User: I have an antibody Fv and its target, a bacterial polymerase beta nucleotidyltransferase domain-containing protein, possibly just one domain of it.

Target: MQIRERDLKILQAIFSRFASVRRVLLFGSRATGTARRASDIDLAVVAPEMSPSEWTELAEQVEESSIIYRIDLVRLDTLPEGTLKEYILREGIPIYQAGES

Starting Fv: VH: EVQLQESGPSLVKPSQTLSLTCSVTGDSVTYDSWSWIRKFPGNKLEYMGYIDDDGDTYYHPSLKSRISITRDTSKNQHYLQLSSVTTEDTATYYCANSDLYYWGEGTLVTVSA VL: DIVLTQSPATLSVTPGDSVSLSCRASQSVQFQFHWYQQKSHESPRLLIKYIVILESGIPSRFSGSGSGTDFTLSINSVETEDFGMYFCQQSNTLPPTFGGGTKLEIK

Here is the predicted structure of the unmutated complex.
Amino acid sequence: MQIRERDLKILQAIFSRFASVRRVLLFGSRATGTARRASDIDLAVVAPEMSPSEWTELAEQVEESSIIYRIDLVRLDTLPEGTLKEYILREGIPIYQAGES
Amino acid sequence: EVQLQESGPSLVKPSQTLSLTCSVTGDSVTYDSWSWIRKFPGNKLEYMGYIDDDGDTYYHPSLKSRISITRDTSKNQHYLQLSSVTTEDTATYYCANSDLYYWGEGTLVTVSA
Amino acid sequence: DIVLTQSPATLSVTPGDSVSLSCRASQSVQFQFHWYQQKSHESPRLLIKYIVILESGIPSRFSGSGSGTDFTLSINSVETEDFGMYFCQQSNTLPPTFGGGTKLEIK
């Protein structure tokens, strides 16, 4: 997993503010270990009960954080069935789970 | 918001070295990987290479003998050098971040005698 | 290098039409496949990442689909601001490569 410990702690603190977030999975080049460049942090959020307004607030807090890399935040529940969703469910690396503090 | 701006000469003579600067400004983005891409007449895009946040580089194999990408982190600047240019190197040159989300405005470089 | 072949080269439509742009890869690029838009006198703009993920600020009339070697960008009810060039791009295999582009123009 290629996320700096500092950035991981920032993300976990943000996600913990939202009770509707069940877990978050890292995917993309940082999860596969195929790129050493400072790629986007690609995160799939499992939050089937999250409202649209809560999602907007979560995205704003992530964007306003001190993390220097671009964060691509996607909602797993709304991804279409297919290759990407299957990959995330199979190979995604958990970085946050509700109830961890 | 991150902003990228290319700068350098717009006209270069054959056999000379093309040198461009990418200046990065904006919020807290200070540790990213930077790419150079060029667009030829006729809308062909070519990925040229990158420099990573730890200073490692990658270069397109067809350019490897002529290309150098460097950086000055104290100035938030990245540099492209392409040596021994010919008229076939005439293109619009872009800098971009690692995942090609943020792009500079592009600068046209013409190689002409 | 992985060759990306876009078709058609030019697509002439009237605003309100729905269109599909095709991109085929010479070998599998798995999920690391992306779409860009470039309007006249502008820089490329990322529309869709990883086949299906619509980037922030991109209208919902854009969508992506496909897998492996065969990919499609769909625009439902084209608007006048959508005319321009569309490029596919793969990041699965170095060097990253772009397709030759599809020009979307007014009929």
């Amino acid at each position: 997993m290629q996320i700096r410990e500092r950035d991981l702690k920032i993300l976990q603190a943000i996600f913990s503010r939202f009770a509707s977030v069940r877990r978050v999975l890292l995917f993309g080049s940082r999860a596969t270990g195929t790129a050493r460049r400072a790629s986007d942090i690609d995160l799939a959020v499992v939050a089937p009960e999250m409202s649209p307004s809560e999602w907007t607030e979560l995205a704003e807090q992530v964007e306003e954080s001190s993390i220097i890399y671009r964060i691509d935040l996607v909602r797993l529940d709304t991804l279409p069935e297919g290759t990407l969703k299957e990959y995330i469910l199979r190979e995604g690396i958990p970085i946050y789970q509700a109830g961890e503090s | 918001e991150v902003q990228l701006q290319e700068s350098g000469p717009s006209l270069v003579k054959p056999s000379q070295t093309l040198s461009l600067t990418c200046s990065v400004t904006g919020d807290s983005v200070t540790y990213d990987s930077w790419s150079w891409i060029r667009k030829f007449p006729g809308n062909k895009l070519e990925y040229m290479g990158y420099i990573d946040d730890d200073g490692d580089t990658y270069y397109h194999p067809s350019l490897k003998s002529r290309i150098s990408i460097t950086r000055d982190t104290s100035k938030n600047q990245h540099y492209l050098q392409l040596s021994s240019v010919t008229t076939e190197d005439t293109a619009t040159y872009y800098c971009a971040n690692s995942d090609l989300y943020y792009w500079g405005e592009g600068t046209l470089v013409t190689v002409s005698a | 290098d992985i060759v990306l072949t876009q078709s058609p080269a030019t697509l002439s439509v009237t605003p309100g039409d729905s269109v599909s742009l095709s991109c085929r890869a010479s070998q599998s690029v798995q999920f690391q496949f992306h779409w860009y838009q470039q309007k006249s006198h502008e820089s490329p703009r990322l529309l869709i990442k990883y086949i299906v993920i619509l980037e922030s600020g991109i209208p919902s009339r854009f969508s992506g689909s496909g897998s492996g070697t065969d990919f499609t960008l769909s625009i439902n009810s084209v608007e006048t601001e959508d005319f321009g060039m569309y490029f596919c791009q793969q990041s699965n295999t170095l060097p990253p490569t772009f397709g030759g582009g599809t020009k979307l123009e007014i009929k």

How does this design sit?

Reply: Every structure here is a prediction, and calculation alone decides whether a mutation strengthens, weakens or maintains binding. Numbering is sequential along each chain.

The heavy chain meets the target's loops. Heavy S98 and D99 hydrogen-bond to the backbone of target A38 and D40, while heavy Y31 and Y101 rest against I68 and R70, respectively. Light F31, Y50, V52 and I53 cover a largely hydrophobic target patch that includes F27, V74, P80, L84 and Y87. Light K49 forms salt bridges with target D40 and D42, and light E55 with R70. This design is our first reference.

User: What does heavy S98->G do in CDR-H3?

Reply: Predicted affinity rises. The serine's hydrogen bond to the target A38 backbone goes, and glycine only grazes R36. However, heavy D53 gains a salt bridge with target R37, and heavy D99 with R36. Removing the side chain may let these aspartates settle against the arginines. This becomes the reference.

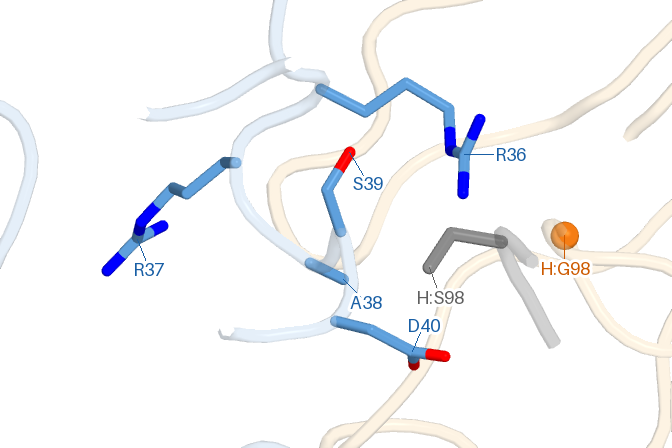
Heavy S98->G beside target residues R36 to D40, with the old side chain gray, the new one orange and the target's residues blue. Here and below, any dashes link polar atoms that lie close in one sampled model; the discussion ignores those that don't recur across predictions.

User: And heavy D53->V, in CDR-H2?

Reply: The calculation disfavors it. Aspartate lies against target R37 and A38 and pairs with the arginine's charge, whereas valine keeps only the R37 packing. Heavy D54 takes up a salt bridge with R37 and light S67 reaches target T83, apparently without making up the loss. D53 stays.

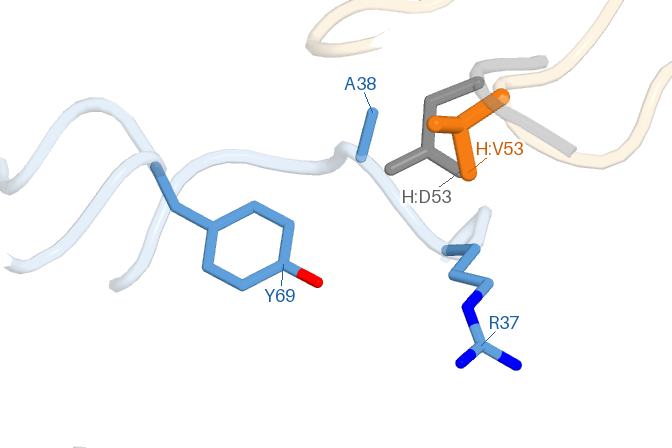
Heavy D53->V with target R37, A38 and Y69.

User: How does heavy Y31->V fare in CDR-H1?

Reply: It is favored by the calculation and joins G98 in the reference. Tyrosine only rests on target I68; valine touches both I68 and Y69 and makes a backbone-to-backbone hydrogen bond with I68. The smaller side chain probably lets the main chains approach. Heavy T30 also reaches I68, and the light G66 backbone bonds to target T83.

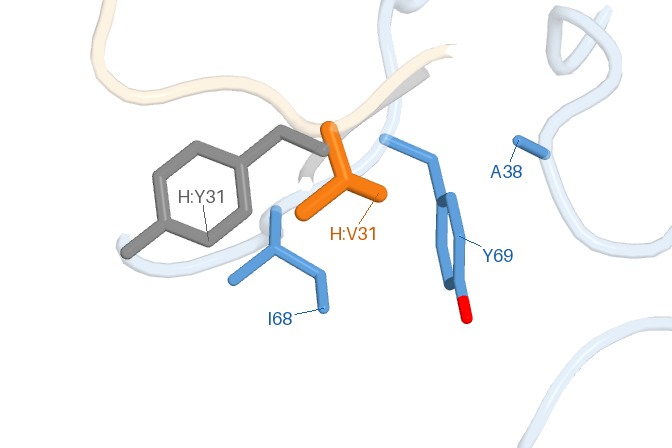
Heavy Y31->V near target A38, I68 and Y69.

User: What about light F31->L, in CDR-L1?

Reply: Predicted affinity falls, so the reference stands. Phenylalanine spans target F27, G28, L84 and Y87, while leucine reaches only L84 and Y87. Light Y50 picks up G28, but light I51 and G66 lose target T83. A broad, flat ring seems to fill this surface better than a branched chain.

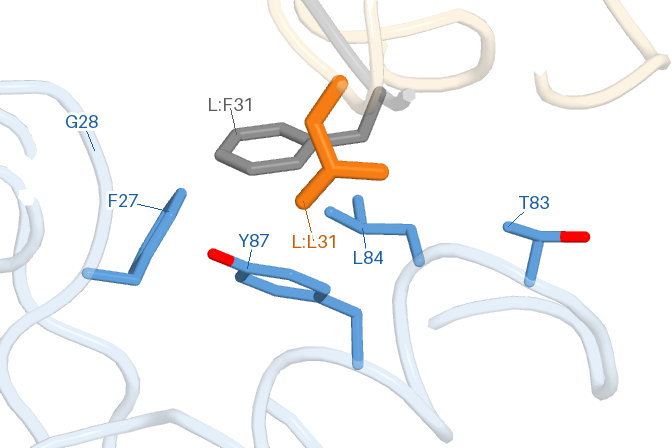
Light F31->L among target F27, G28, T83, L84 and Y87.

User: Suppose the next step is light I51->Q, in CDR-L2.

Reply: That mutation is disfavored by the calculation and is dropped. Isoleucine packs against target T83, and glutamine hydrogen-bonds to it instead. A flexible polar side chain must give up water and freedom to make such a bond, which may be worth less than the nonpolar contact.

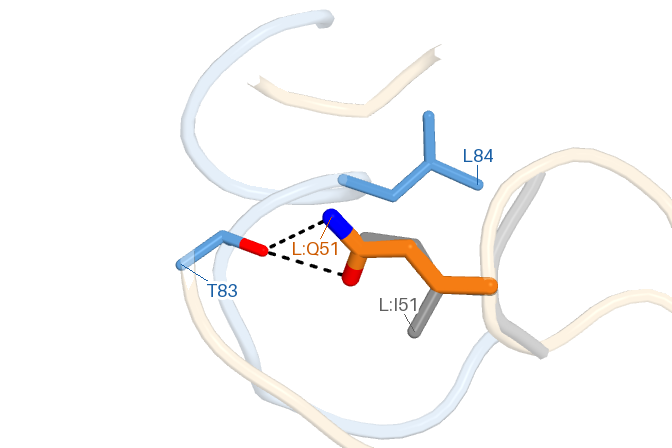
Light I51->Q beside target T83 and L84.

User: What happens with heavy T30->V, in CDR-H1?

Reply: Predicted affinity holds about level. Threonine touches target I68 and Y69; valine shifts to Y69 and R70. The two side chains have nearly the same shape, so the hydroxyl appears dispensable. The reference keeps T30.

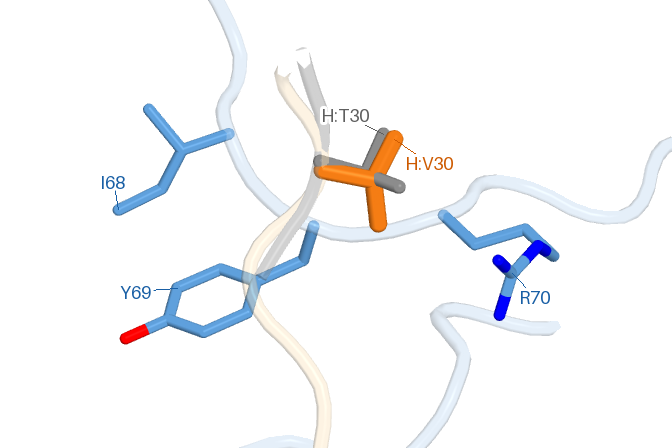
Heavy T30->V with target I68, Y69 and R70.

User: And light V52->F, in CDR-L2?

Reply: The calculation strongly disfavors it. Valine nestles against target P80 and L84, but with phenylalanine the complex cannot be modelled reliably, so its contacts are unknown. The ring may be too large for the space, though that is a guess. V52 stays.

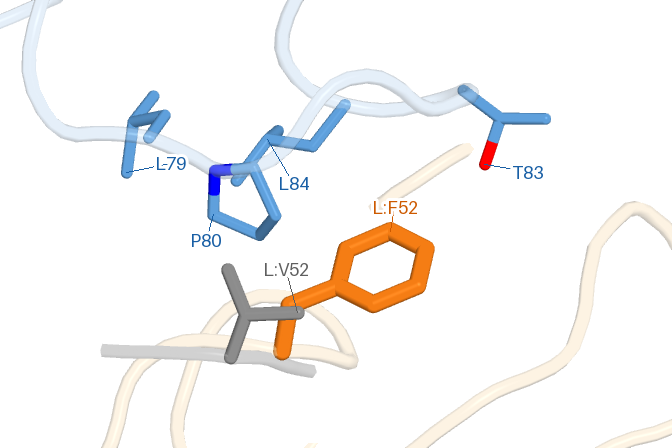
Light V52->F near target L79, P80, T83 and L84.

User: How about heavy D52->L, in CDR-H2?

Reply: Predicted affinity falls sharply, leaving the reference as it is. Aspartate lies along target R36 and R37 and hydrogen-bonds to the backbone of R37 and A38. Leucine cannot make these side-chain bonds and touches only R36. Heavy S33 also loses its bond to R36, and heavy D53 leaves R37 and A38, suggesting that D52 anchors its neighbors too.

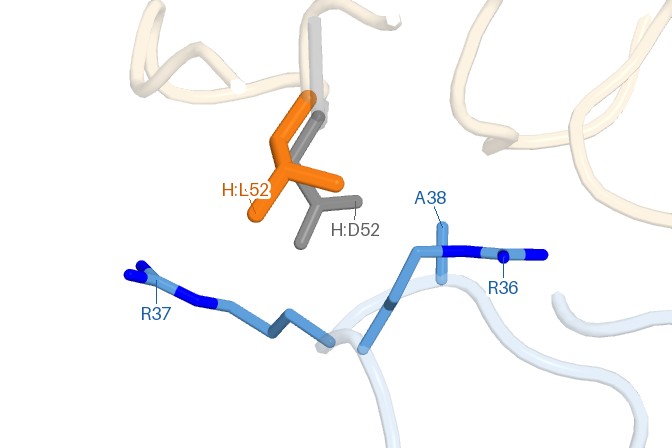
Heavy D52->L against target R36, R37 and A38.

User: What comes of heavy D32->E, in CDR-H1?

Reply: The calculation sees essentially no difference. Both acids form a salt bridge with target R70, whose long, flexible side chain can presumably accommodate either length. The reference retains D32.

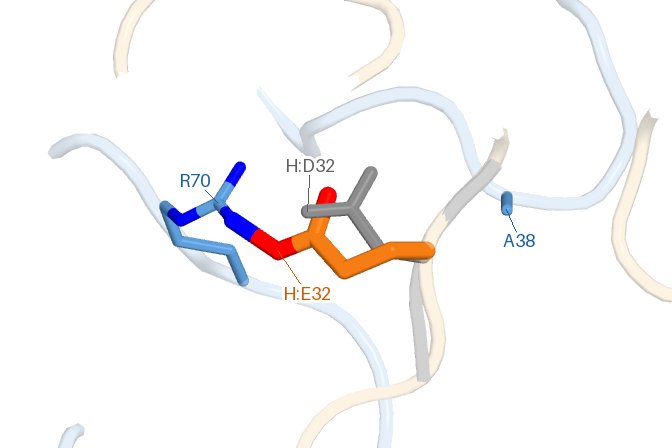
Heavy D32->E with target A38 and R70.

User: What does heavy D53->N do?

Reply: It is heavily disfavored by the calculation and is set aside. In the present reference, aspartate packs against target R37 and A38; asparagine keeps only R37. Heavy D54 gains a salt bridge with R37, while light G66 loses its bond to target T83. Since the shape barely changes, the missing negative charge is a likely cause, although the contacts do not explain so large a drop.

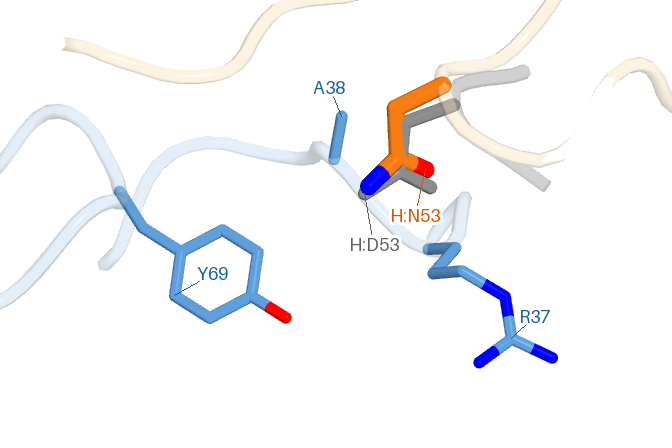
Heavy D53->N beside target R37, A38 and Y69.

User: And heavy D53->L?

Reply: Here predicted affinity falls, and D53 remains. Leucine also keeps target R37 and loses A38, with heavy D54 again pairing with R37. All three neutral replacements fare worse than aspartate, which suggests that this spot beside the arginine prefers an acid.

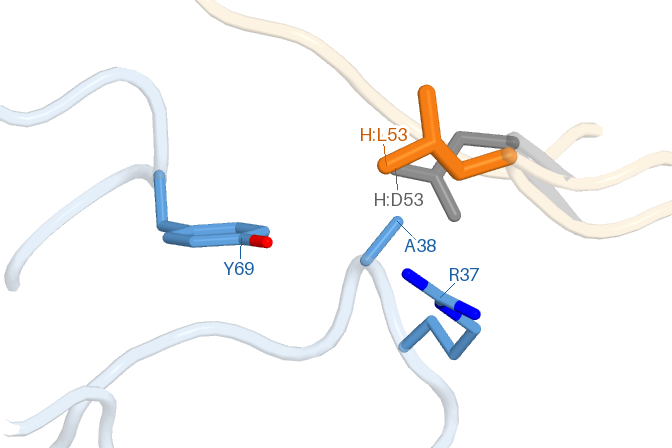
Heavy D53->L near target R37, A38 and Y69.

User: Next door in CDR-H2, what about heavy D54->E?

Reply: A steep fall in predicted affinity keeps it out of the reference. Glutamate preserves aspartate's packing on target R37 and even adds a salt bridge. Yet heavy V31 loses target Y69, and heavy S33 and D52 lose contacts with R36. The longer side chain may secure its own charge pair by displacing the surrounding loops.

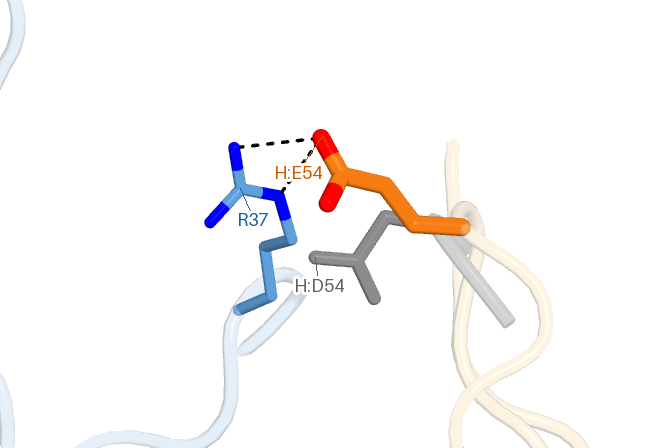
Heavy D54->E with target R37.

User: How does heavy D99->H fare in CDR-H3?

Reply: The calculation disfavors it by a wide margin. Aspartate forms a salt bridge with target R36 and bonds to the D40 backbone, despite sitting near D40's negative charge. Histidine removes that repulsion, touches S39 and D40 and hydrogen-bonds to D40, but gives up the salt bridge. Heavy D52 and D53 also lose contacts along target R37 and A38. The R36 pairing seems to outweigh the repulsion, and D99 stays.

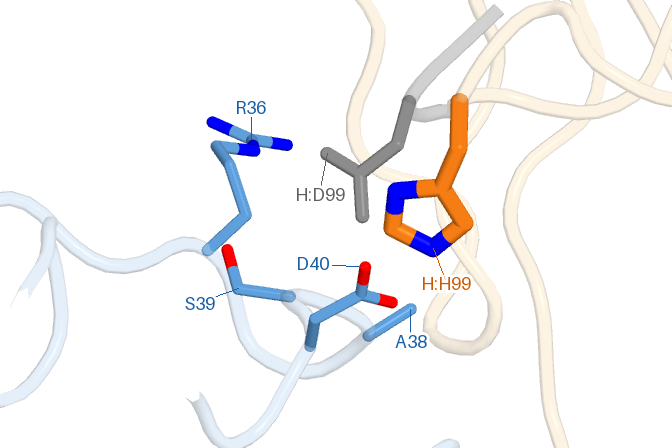
Heavy D99->H among target R36, A38, S39 and D40.

User: What if the step is heavy D52->Y?

Reply: Predicted affinity falls a long way, so D52 is retained. Like leucine, tyrosine touches only target R36 and forfeits the backbone bonds to R37 and A38. Heavy V31 also comes away from target I68 and Y69. Both replacements point to a need for a compact hydrogen-bond acceptor here.

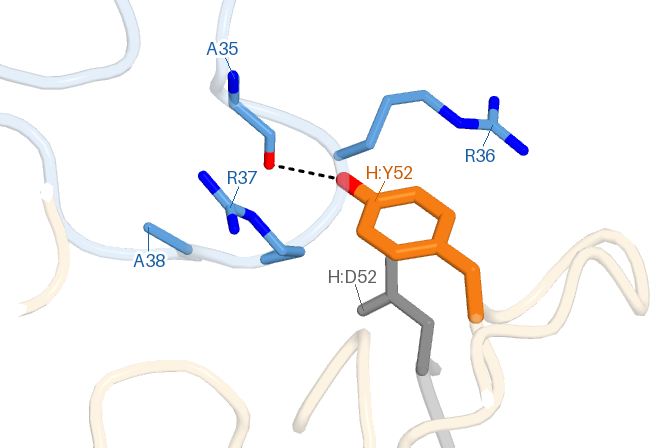
Heavy D52->Y beside target A35, R36, R37 and A38.

User: And heavy T30->A?

Reply: This one is disfavored by the calculation and is not kept. Threonine rests on target I68 and Y69, while alanine makes no consistent contact. Given that valine is tolerated, the position seems to need enough bulk to reach the target loop.

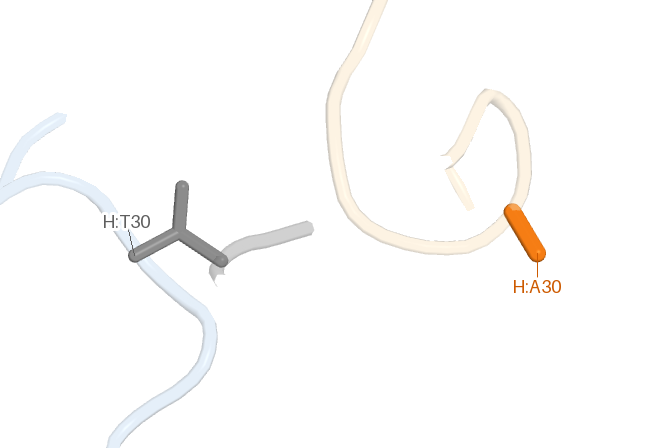
Heavy T30->A, with the old binder overlaid on the new pose and no target residue near enough to draw.

User: What does light F31->Y do?

Reply: Predicted affinity rises, making this the new reference. Tyrosine keeps phenylalanine's packing on target F27, G28, L84 and Y87 and adds a hydrogen bond to the G28 backbone, presumably through its hydroxyl. Light Q32 also gains a bond to target T32, and heavy D53 to Y69. The likely advantage is a polar contact gained without sacrificing the ring.

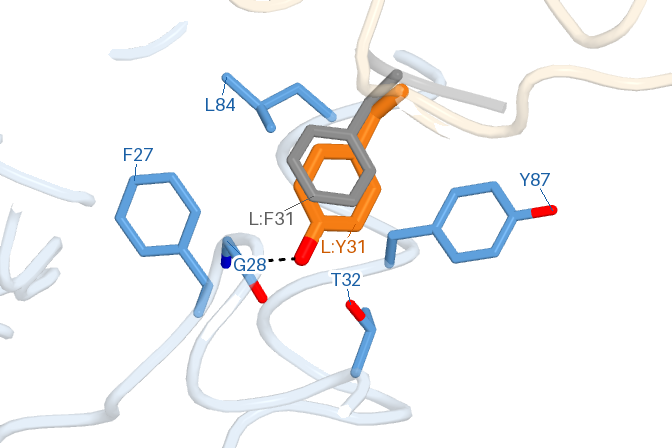
Light F31->Y among target F27, G28, T32, L84 and Y87.

User: Where does that leave the design?

Reply: The best design carries heavy Y31->V/S98->G and light F31->Y. Its predicted affinity is far above that of the starting Fv, and its interface is modelled with confidence.

Final Fv: VH: EVQLQESGPSLVKPSQTLSLTCSVTGDSVTVDSWSWIRKFPGNKLEYMGYIDDDGDTYYHPSLKSRISITRDTSKNQHYLQLSSVTTEDTATYYCANGDLYYWGEGTLVTVSA VL: DIVLTQSPATLSVTPGDSVSLSCRASQSVQYQFHWYQQKSHESPRLLIKYIVILESGIPSRFSGSGSGTDFTLSINSVETEDFGMYFCQQSNTLPPTFGGGTKLEIK

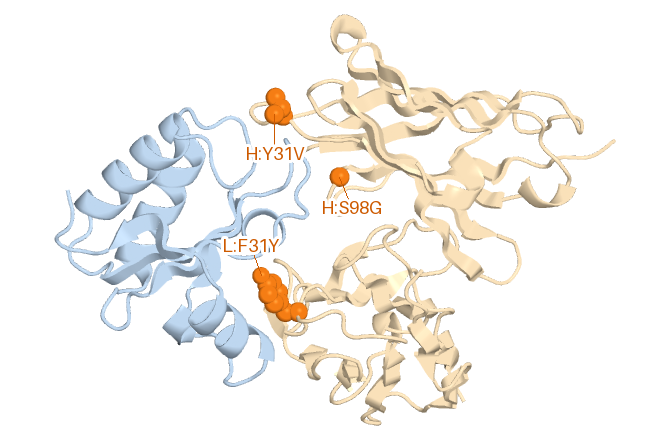
The whole final complex, with the target pale blue, the binder pale orange and the side chains that differ from the start as orange spheres.

User: So what does this target want from a binder?

Reply: Around target R36, R37 and A38, the predictions favor aspartates at heavy 52, 53, 54 and 99, supplying salt bridges and backbone hydrogen bonds, with glycine at heavy 98. Along target I68 and Y69, they favor valine at heavy 31 and accept threonine or valine at heavy 30. Either acid at heavy 32 serves target R70.

On the hydrophobic patch, they favor tyrosine at light 31, isoleucine at light 51 against target T83, and a compact valine at light 52 against P80 and L84. Light Y50 and I53 also cover this patch, though no step tests them.

The predictions argue against neutralizing heavy 52, 53 or 99, lengthening heavy 54, trimming heavy 30 to alanine, removing the ring at light 31, making light 51 polar or putting a bulky ring at light 52. A new hydrogen bond or salt bridge is favored here only when the surrounding fit largely survives.